An arginine, long and positively charged, sits on a strand of the target beside a patch of nonpolar side chains. The target is a zinc ribbon domain-containing protein from Streptomycetaceae, possibly a single domain of it, and the binder is a helical minibinder of 89 residues. Nothing here was measured: all structures and binding effects are computational predictions.

Target sequence: MPVRYRAACPDCRASFELTPGALRLAIGASRRTTFYSFTCPECGAAVRKPAGERIVELLSGGGVSTLRLHPTTS

Starting binder: SLIKEVFDLLEKIKKKDRSFFSVMYMLVGMIISHLKKGGSVSIEEFRNFMDEIKKNKRYRKRAEKIEEIVVEIIEEYQLELELKKALNN

This is the structural model for those sequences.
């Protein structure tokens, strides 16, 4: 069964379900730089939303394309 | 400089598509800030992230330009880190 995520567009206020392939996750060095993104299927706007720890677990566990910043080694 | 080039490009995008600018500015900013602190970024993961964006015809051309510049920035920082490592050995 494919995983589905409920999302809403702040620009057009539509609600919809997205597959993991429609989402992108970026895990930054801090909570402020950790976000997920998608394109609204109704209006075409690019949407960026903050991703807390729970959302990161949900999206990464679902196979969402993820970019991770690697810490310094020194 | 490449950093100036990518932010100049982002300013042009802001005038045409504020929502796309918001996503790209956050992404590029976090990557560059991380690289300046001596961190690293997987080019493969970055390209995969950008591939999802490029699926949208509306953004494809601009996303390709941003990707090319950012990859060069990542490579420059990685090369600089390797040179520092060699000099300190």
């Amino acid at each position: 069964m494919p995983v589905r995520y409920r999302a809403a567009c702040p620009d057009c206020r539509a609600s919809f379900e997205l597959t993991p392939g429609a989402l992108r996750l970026a895990i930054g060095a801090s909570r402020r730089t950790t976000f997920y993104s998608f394109t609204c299927p109704e209006c075409g706007a690019a949407v960026r939303k903050p991703a807390g720890e729970r959302i990161v677990e949900l999206l990464s566990g679902g196979g969402v394309s993820t970019l991770r910043l690697h810490p310094t080694t020194s | 400089s490449l950093i100036k080039e990518v932010f100049d490009l982002l300013e042009k995008i802001k005038k045409k598509d504020r929502s796309f600018f918001s996503v790209m500015y956050m992404l590029v900013g976090m990557i560059i800030s991380h690289l300046k602190k001596g961190g690293s970024v997987s080019i493969e993961e970055f390209r995969n992230f950008m591939d999802e964006i490029k699926k949208n015809k509306r953004y494809r051309k601009r996303a390709e330009k941003i990707e090319e510049i950012v990859v060069e920035i990542i490579e420059e920082y990685q090369l600089e880190l390797e040179l520092k490592k060699a000099l300190n050995n």

That arginine is the target's R24, and the patch includes its F35 and L67. Each trial makes one or more swaps in the working design, the best binder so far, and is compared with it.

True or false: E45K would outperform the working design. False; it is predicted to bind far worse. The binder's E45, on helix 3, rests against target L67 and hydrogen-bonds to the backbone of target R68. With lysine, no reliable complex emerges. Reversing the charge probably costs that bond and may repel the arginine.

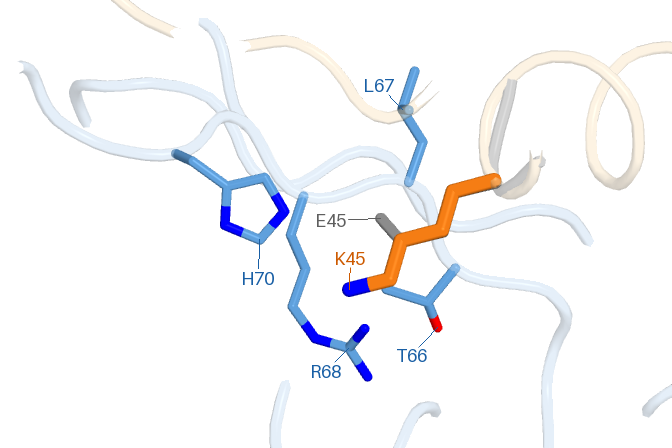
E45K overlaid on the earlier pose near target L67 and R68, with the old side chain gray, the new one orange and target residues blue. The close-ups each come from a single predicted structure, whose polar contacts are dashed; the text goes by what most predictions agree on, which may be fewer bonds.

Could V23H weaken the interaction? Yes, it likely does. The binder's V23, on helix 2, nestles against target A46 and R48. Histidine keeps R48 but trades A46 for F35, and binder S22 loses its backbone hydrogen bond to R48. The larger, more polar ring seems to unsettle its neighbours.

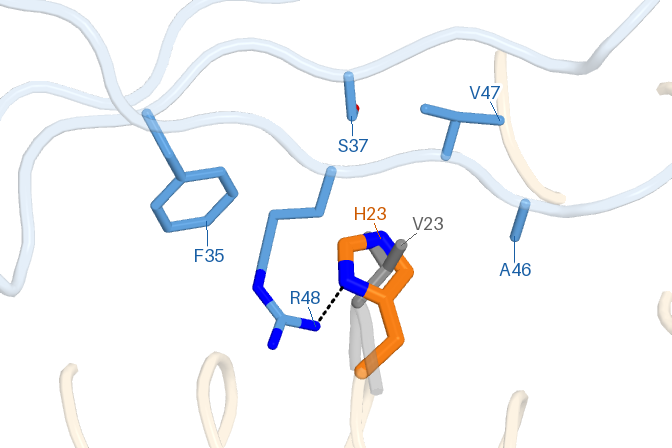
V23H beside target F35, A46 and R48.

Is V23Q better, worse or the same for binding? Far worse, by prediction. Valine's contacts with target A46 and R48 give way to a binder that cannot be placed with confidence. Together with the histidine result, this suggests a spot suited to a compact, nonpolar side chain.

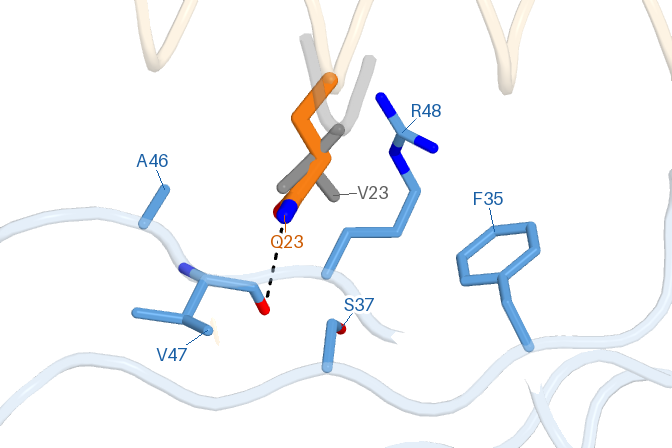
V23Q among target F35, A46 and R48.

Does S19V strengthen the binder's hold? No, predicted binding gets much weaker. The binder's S19, on helix 2, touches target A46 and hydrogen-bonds to its backbone. The valine variant has no dependable pose, perhaps because a branched hydrocarbon cannot replace serine's hydroxyl at an exposed strand edge.

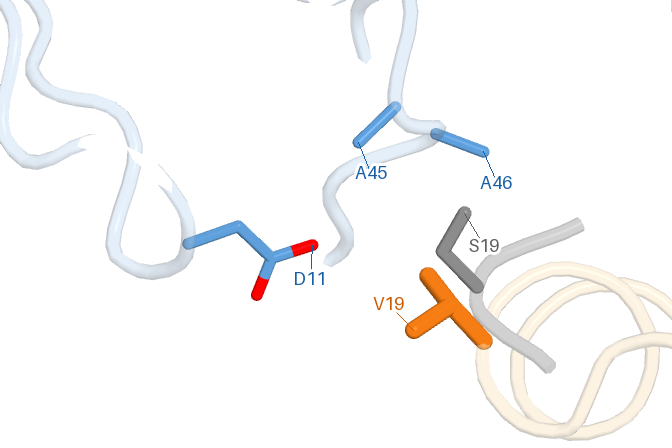
S19V near target D11, A45 and A46.

In which direction does E52Q push binding? Upward, in the prediction. The binder's E52, on helix 3, lies against target R24. Glutamine keeps that contact and also reaches target A22. A neutral amide, able to donate as well as accept hydrogen bonds, may suit this spot even with an arginine so close. E52Q joins the working design.

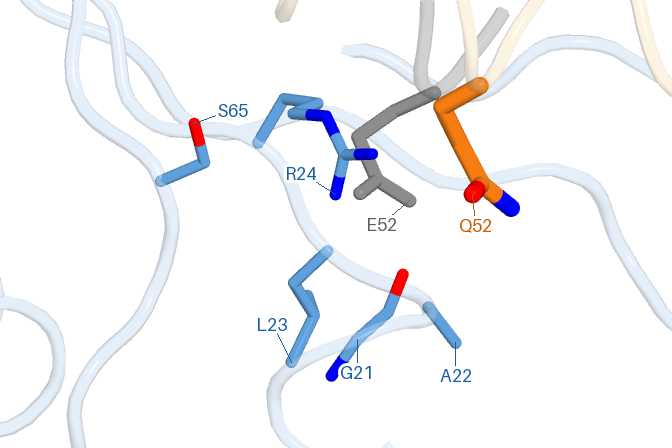
E52Q beside target A22 and R24.

True or false: N56A would outperform the working design. True, it is predicted to. The binder's N56, in the loop after helix 3, hydrogen-bonds to the backbone of target G44, whereas alanine merely brushes target T39. However, binder Q52 gains hydrogen bonds to the backbones of target G21 and A22, and a contact with L23. The smaller residue may let helix 3 settle more favorably. N56A is carried forward.

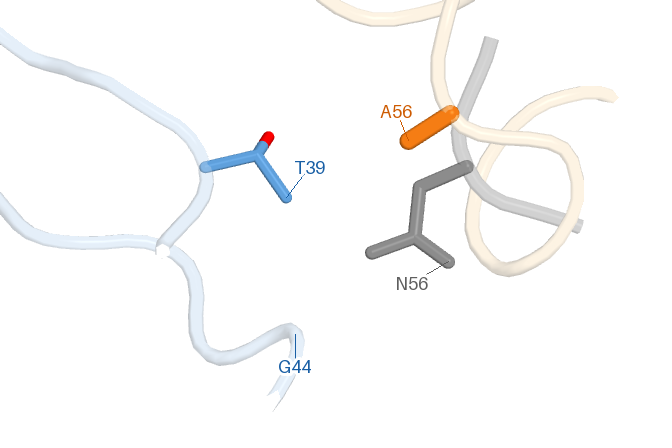
N56A near target T39 and G44.

Could S19I, H34Y, S40V and N48Q together weaken the interaction? Yes, they are expected to weaken it greatly. In the working design, binder S19 bonds to the backbone of target A46, binder H34 and S40 bond to that of target H70, and binder N48 grazes target S65. The variant gives no trustworthy pose. S19I resembles the earlier S19V, but no single swap can be blamed.

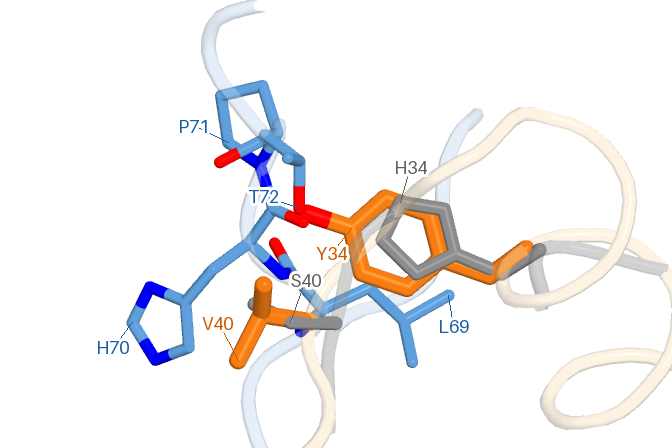
H34Y and S40V overlaid on the earlier pose near target L69, H70 and P71.

Is F20D better, worse or the same? Predicted binding is far worse. At this helix 2 position, both residues only skim target A46. Elsewhere, binder M30 loses target A26, and binder I31 loses target L67. The direct contact explains little; the ring may support the binder's own packing in a way a small, charged aspartate cannot.

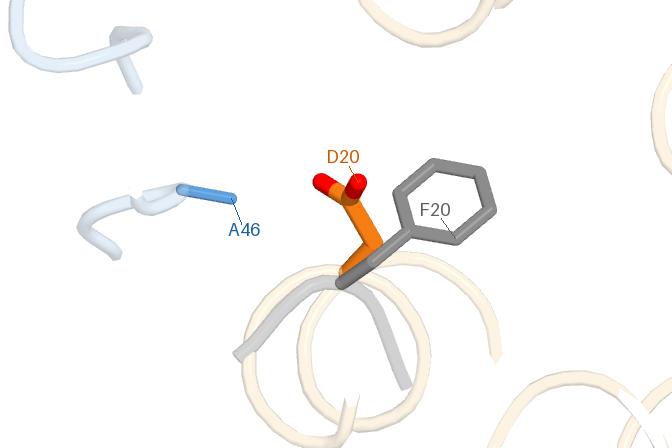
F20D beside target A46.

Do I53V, Y59H, K65E and E80M together strengthen the hold? Yes, in the model they do. On helix 3, valine keeps isoleucine's contact with target R24. On helix 4, histidine still leans on target A46 but gives up tyrosine's hydrogen bonds to the G44 and A46 backbones, while binder positions 65 and 80 stay clear of the target. Binder F20 now rests on target A46, and binder F46 on target L67. Closer nonpolar packing may be the reason, though the credit cannot be divided. The whole set enters the working design.

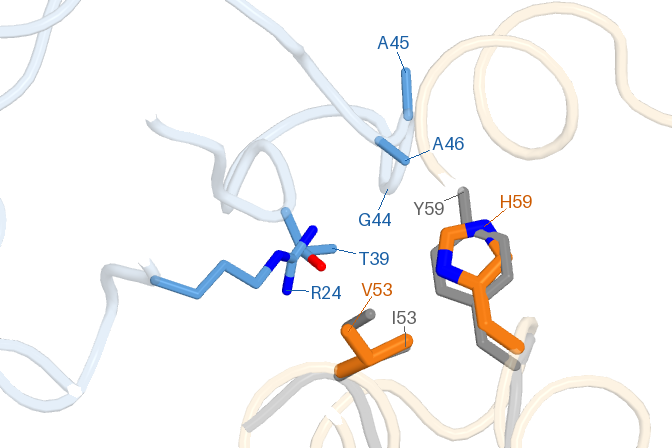
Y59H and I53V near target R24, G44 and A46.

In which direction do G39R, E45L, Q52D and V53L push binding? Steeply downward, as computed. In the binder's loop, R39 reaches target P71, and on helix 3, L53 stays against target R24. But L45 lacks glutamate's bond to the target's R68 backbone. D52 forms a salt bridge with R24 while losing glutamine's contacts with target G21, A22 and L23. The new charge pair is not enough to rescue this combination.

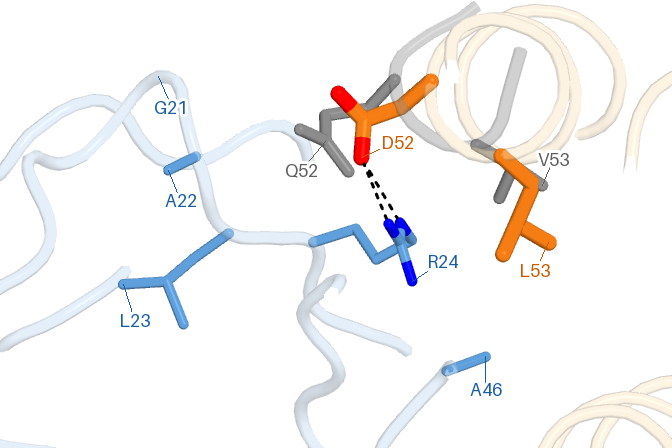
Q52D and V53L beside target G21, A22, L23 and R24.

True or false: F20Y, L27I, F49Y and Q52K together would outperform the working design. False; the prediction is far worse. Binder Y20 loosens from target A46, and binder I27 shifts from target F35 to L67. Binder Y49 hydrogen-bonds to target S37 but leaves L25, A26 and F35, while K52 brings a positive charge beside target R24. Disturbed packing and charge repulsion are both plausible causes.

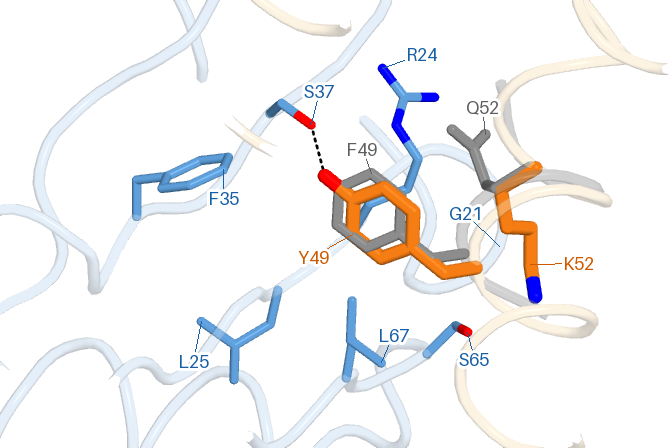
F49Y and Q52K among target R24, F35, S37 and L67.

Could F21Y weaken the interaction? Unlikely; predicted binding stays similar. Neither ring at this helix 2 position makes lasting contact with the target, so the added hydroxyl probably matters little. The working design keeps phenylalanine.

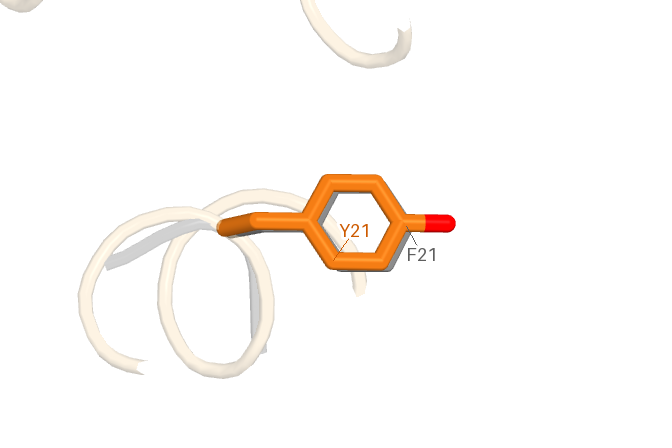
F21Y, with no target residue close enough to draw.

Is K16E better, worse or the same? About the same, by prediction. This helix 1 position is off the interface before and after, which probably explains why a charge reversal is tolerated. The swap is not kept.

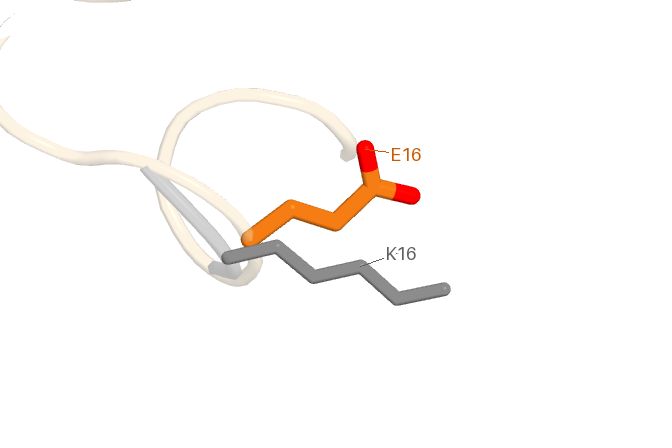
K16E, with no target residue near enough to show.

Does F46H strengthen the hold? No, modelled binding falls sharply. The binder's F46, on helix 3, presses against target L67, while histidine makes no steady target contact. Binder Q52 also slips away from target A22 and L23. The large nonpolar ring may both cover the leucine and brace the helix.

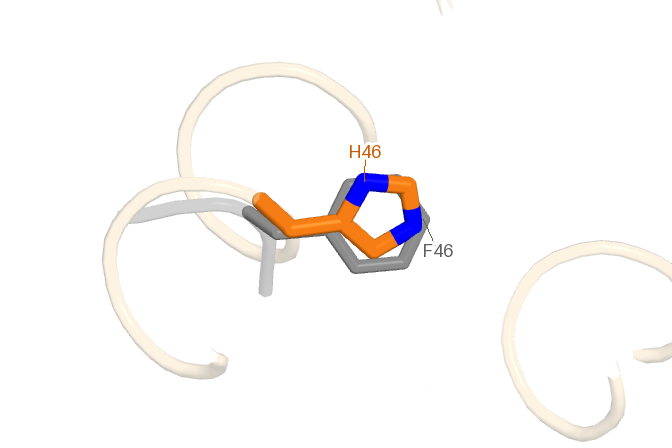
F46H, with the old binder laid onto the new pose and no target residue close enough to draw.

In which direction does S40R push binding? Neither way; the prediction stays about level. The binder's S40, in a loop, shares a backbone-to-backbone hydrogen bond with target H70. Arginine loses it, but neighbouring binder V41 picks up target L69, which may compensate. Serine stays.

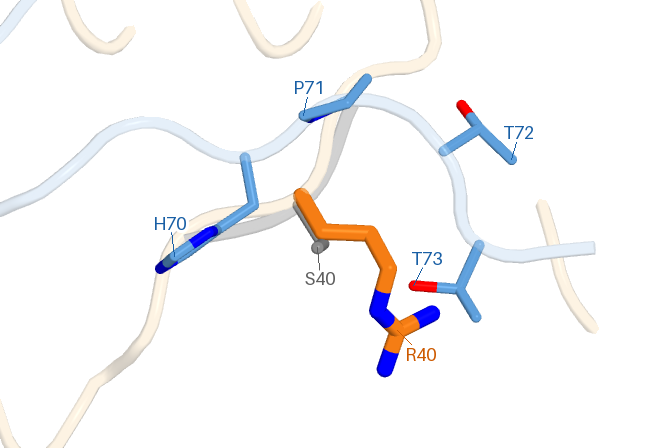
S40R near target H70, P71 and T72.

True or false: L27R would outperform the working design. False; it is expected to fall far short. The binder's L27, on helix 2, lies against target F35, and with arginine no credible pose is found. Burying a long, charged side chain in this greasy patch is probably too costly.

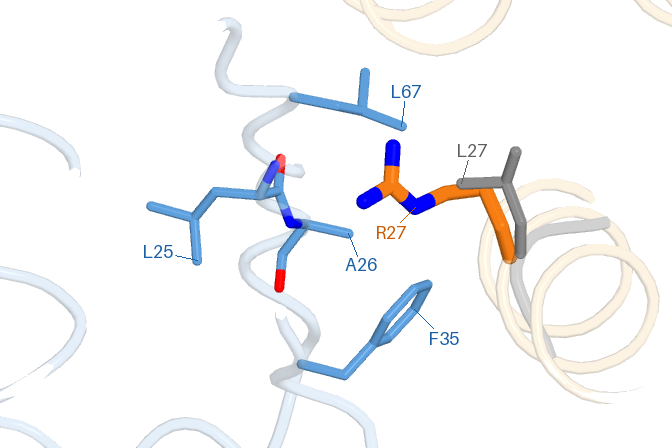
L27R overlaid on the earlier pose near target L25, A26, F35 and L67.

Could M26Y weaken the interaction? Unlikely; it is predicted to stay similar. On helix 2, tyrosine keeps methionine's contacts with target T33, F35 and R48 and adds a hydrogen bond to the target's R32 backbone. Binder S22, however, loses its hydrogen bonds to R48. Gain and loss seem to cancel, and methionine remains.

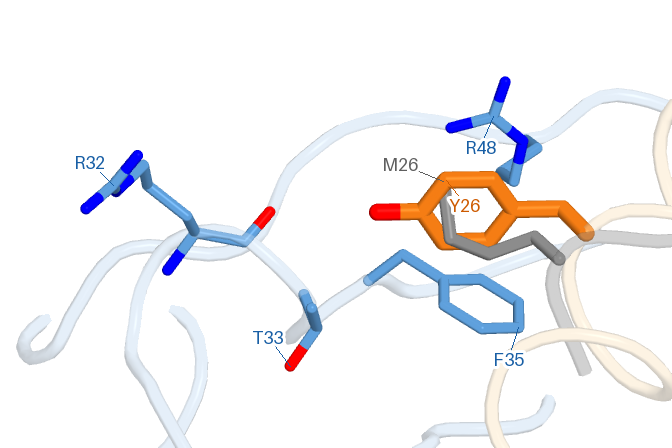
M26Y among target R32, T33, F35 and R48.

Is E45K, made in the present working design, better, worse or the same? Far worse, the model says. Glutamate still touches target L67 and bonds to the R68 backbone, and lysine again leaves the pose unresolved. The swaps adopted in between do not make this charge reversal tolerable.

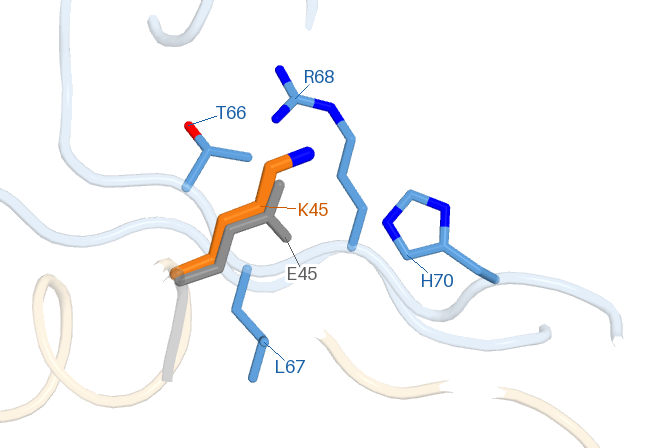
E45K overlaid on the working design's pose near target T66, L67 and R68.

Does F49N strengthen the hold? No, predicted binding gets much weaker. The binder's F49, on helix 3, spreads across target R24, L25, A26 and F35. Asparagine hydrogen-bonds to the L25 backbone but leaves A26 and F35, and binder Q52 loses its bond to target G21. A small polar group apparently cannot replace the ring's broad nonpolar surface.

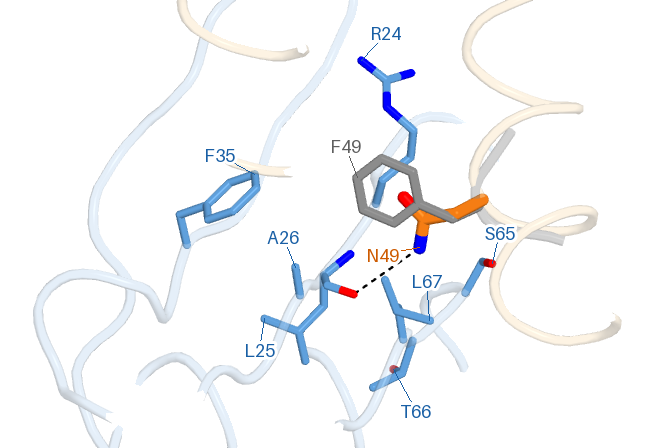
F49N near target R24, L25, A26 and F35.

The best design overall carries E52Q, I53V, N56A, Y59H, K65E and E80M. It has a confidently modelled interface and is predicted to bind far better than the start.

Final binder: SLIKEVFDLLEKIKKKDRSFFSVMYMLVGMIISHLKKGGSVSIEEFRNFMDQVKKAKRHRKRAEEIEEIVVEIIEEYQLMLELKKALNN

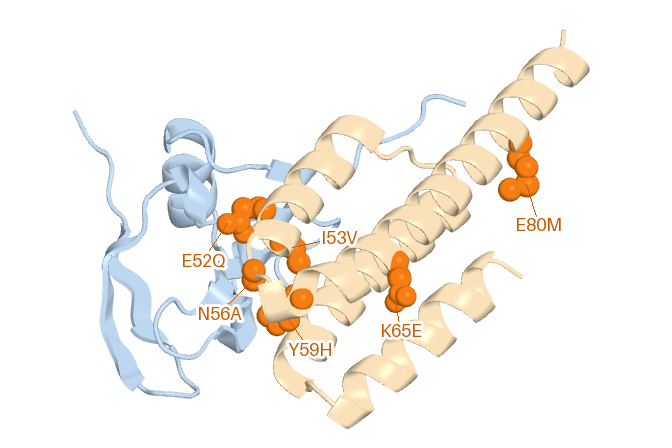
The whole final complex, with the target pale blue, the binder pale orange and side chains that differ from the start as orange spheres.

For this target, the predictions favor a nonpolar centre: binder F49 and L27 on target F35, binder F46 on target L67, and compact binder V23 against target A46 and R48, with F20 nearby. Polar or charged swaps at each of these positions lower predicted binding.

Around that centre, they favor well-placed partners for the target's backbone: binder S19 at A46, binder E45 at R68, and neutral binder Q52 at G21, alongside R24. Alanine is preferred to asparagine at binder position 56, while binder positions 16, 21, 26 and 40 tolerate the swaps tried. Avoid lysine at binder position 45, valine at 19, and trading away nonpolar packing for a new hydrogen bond.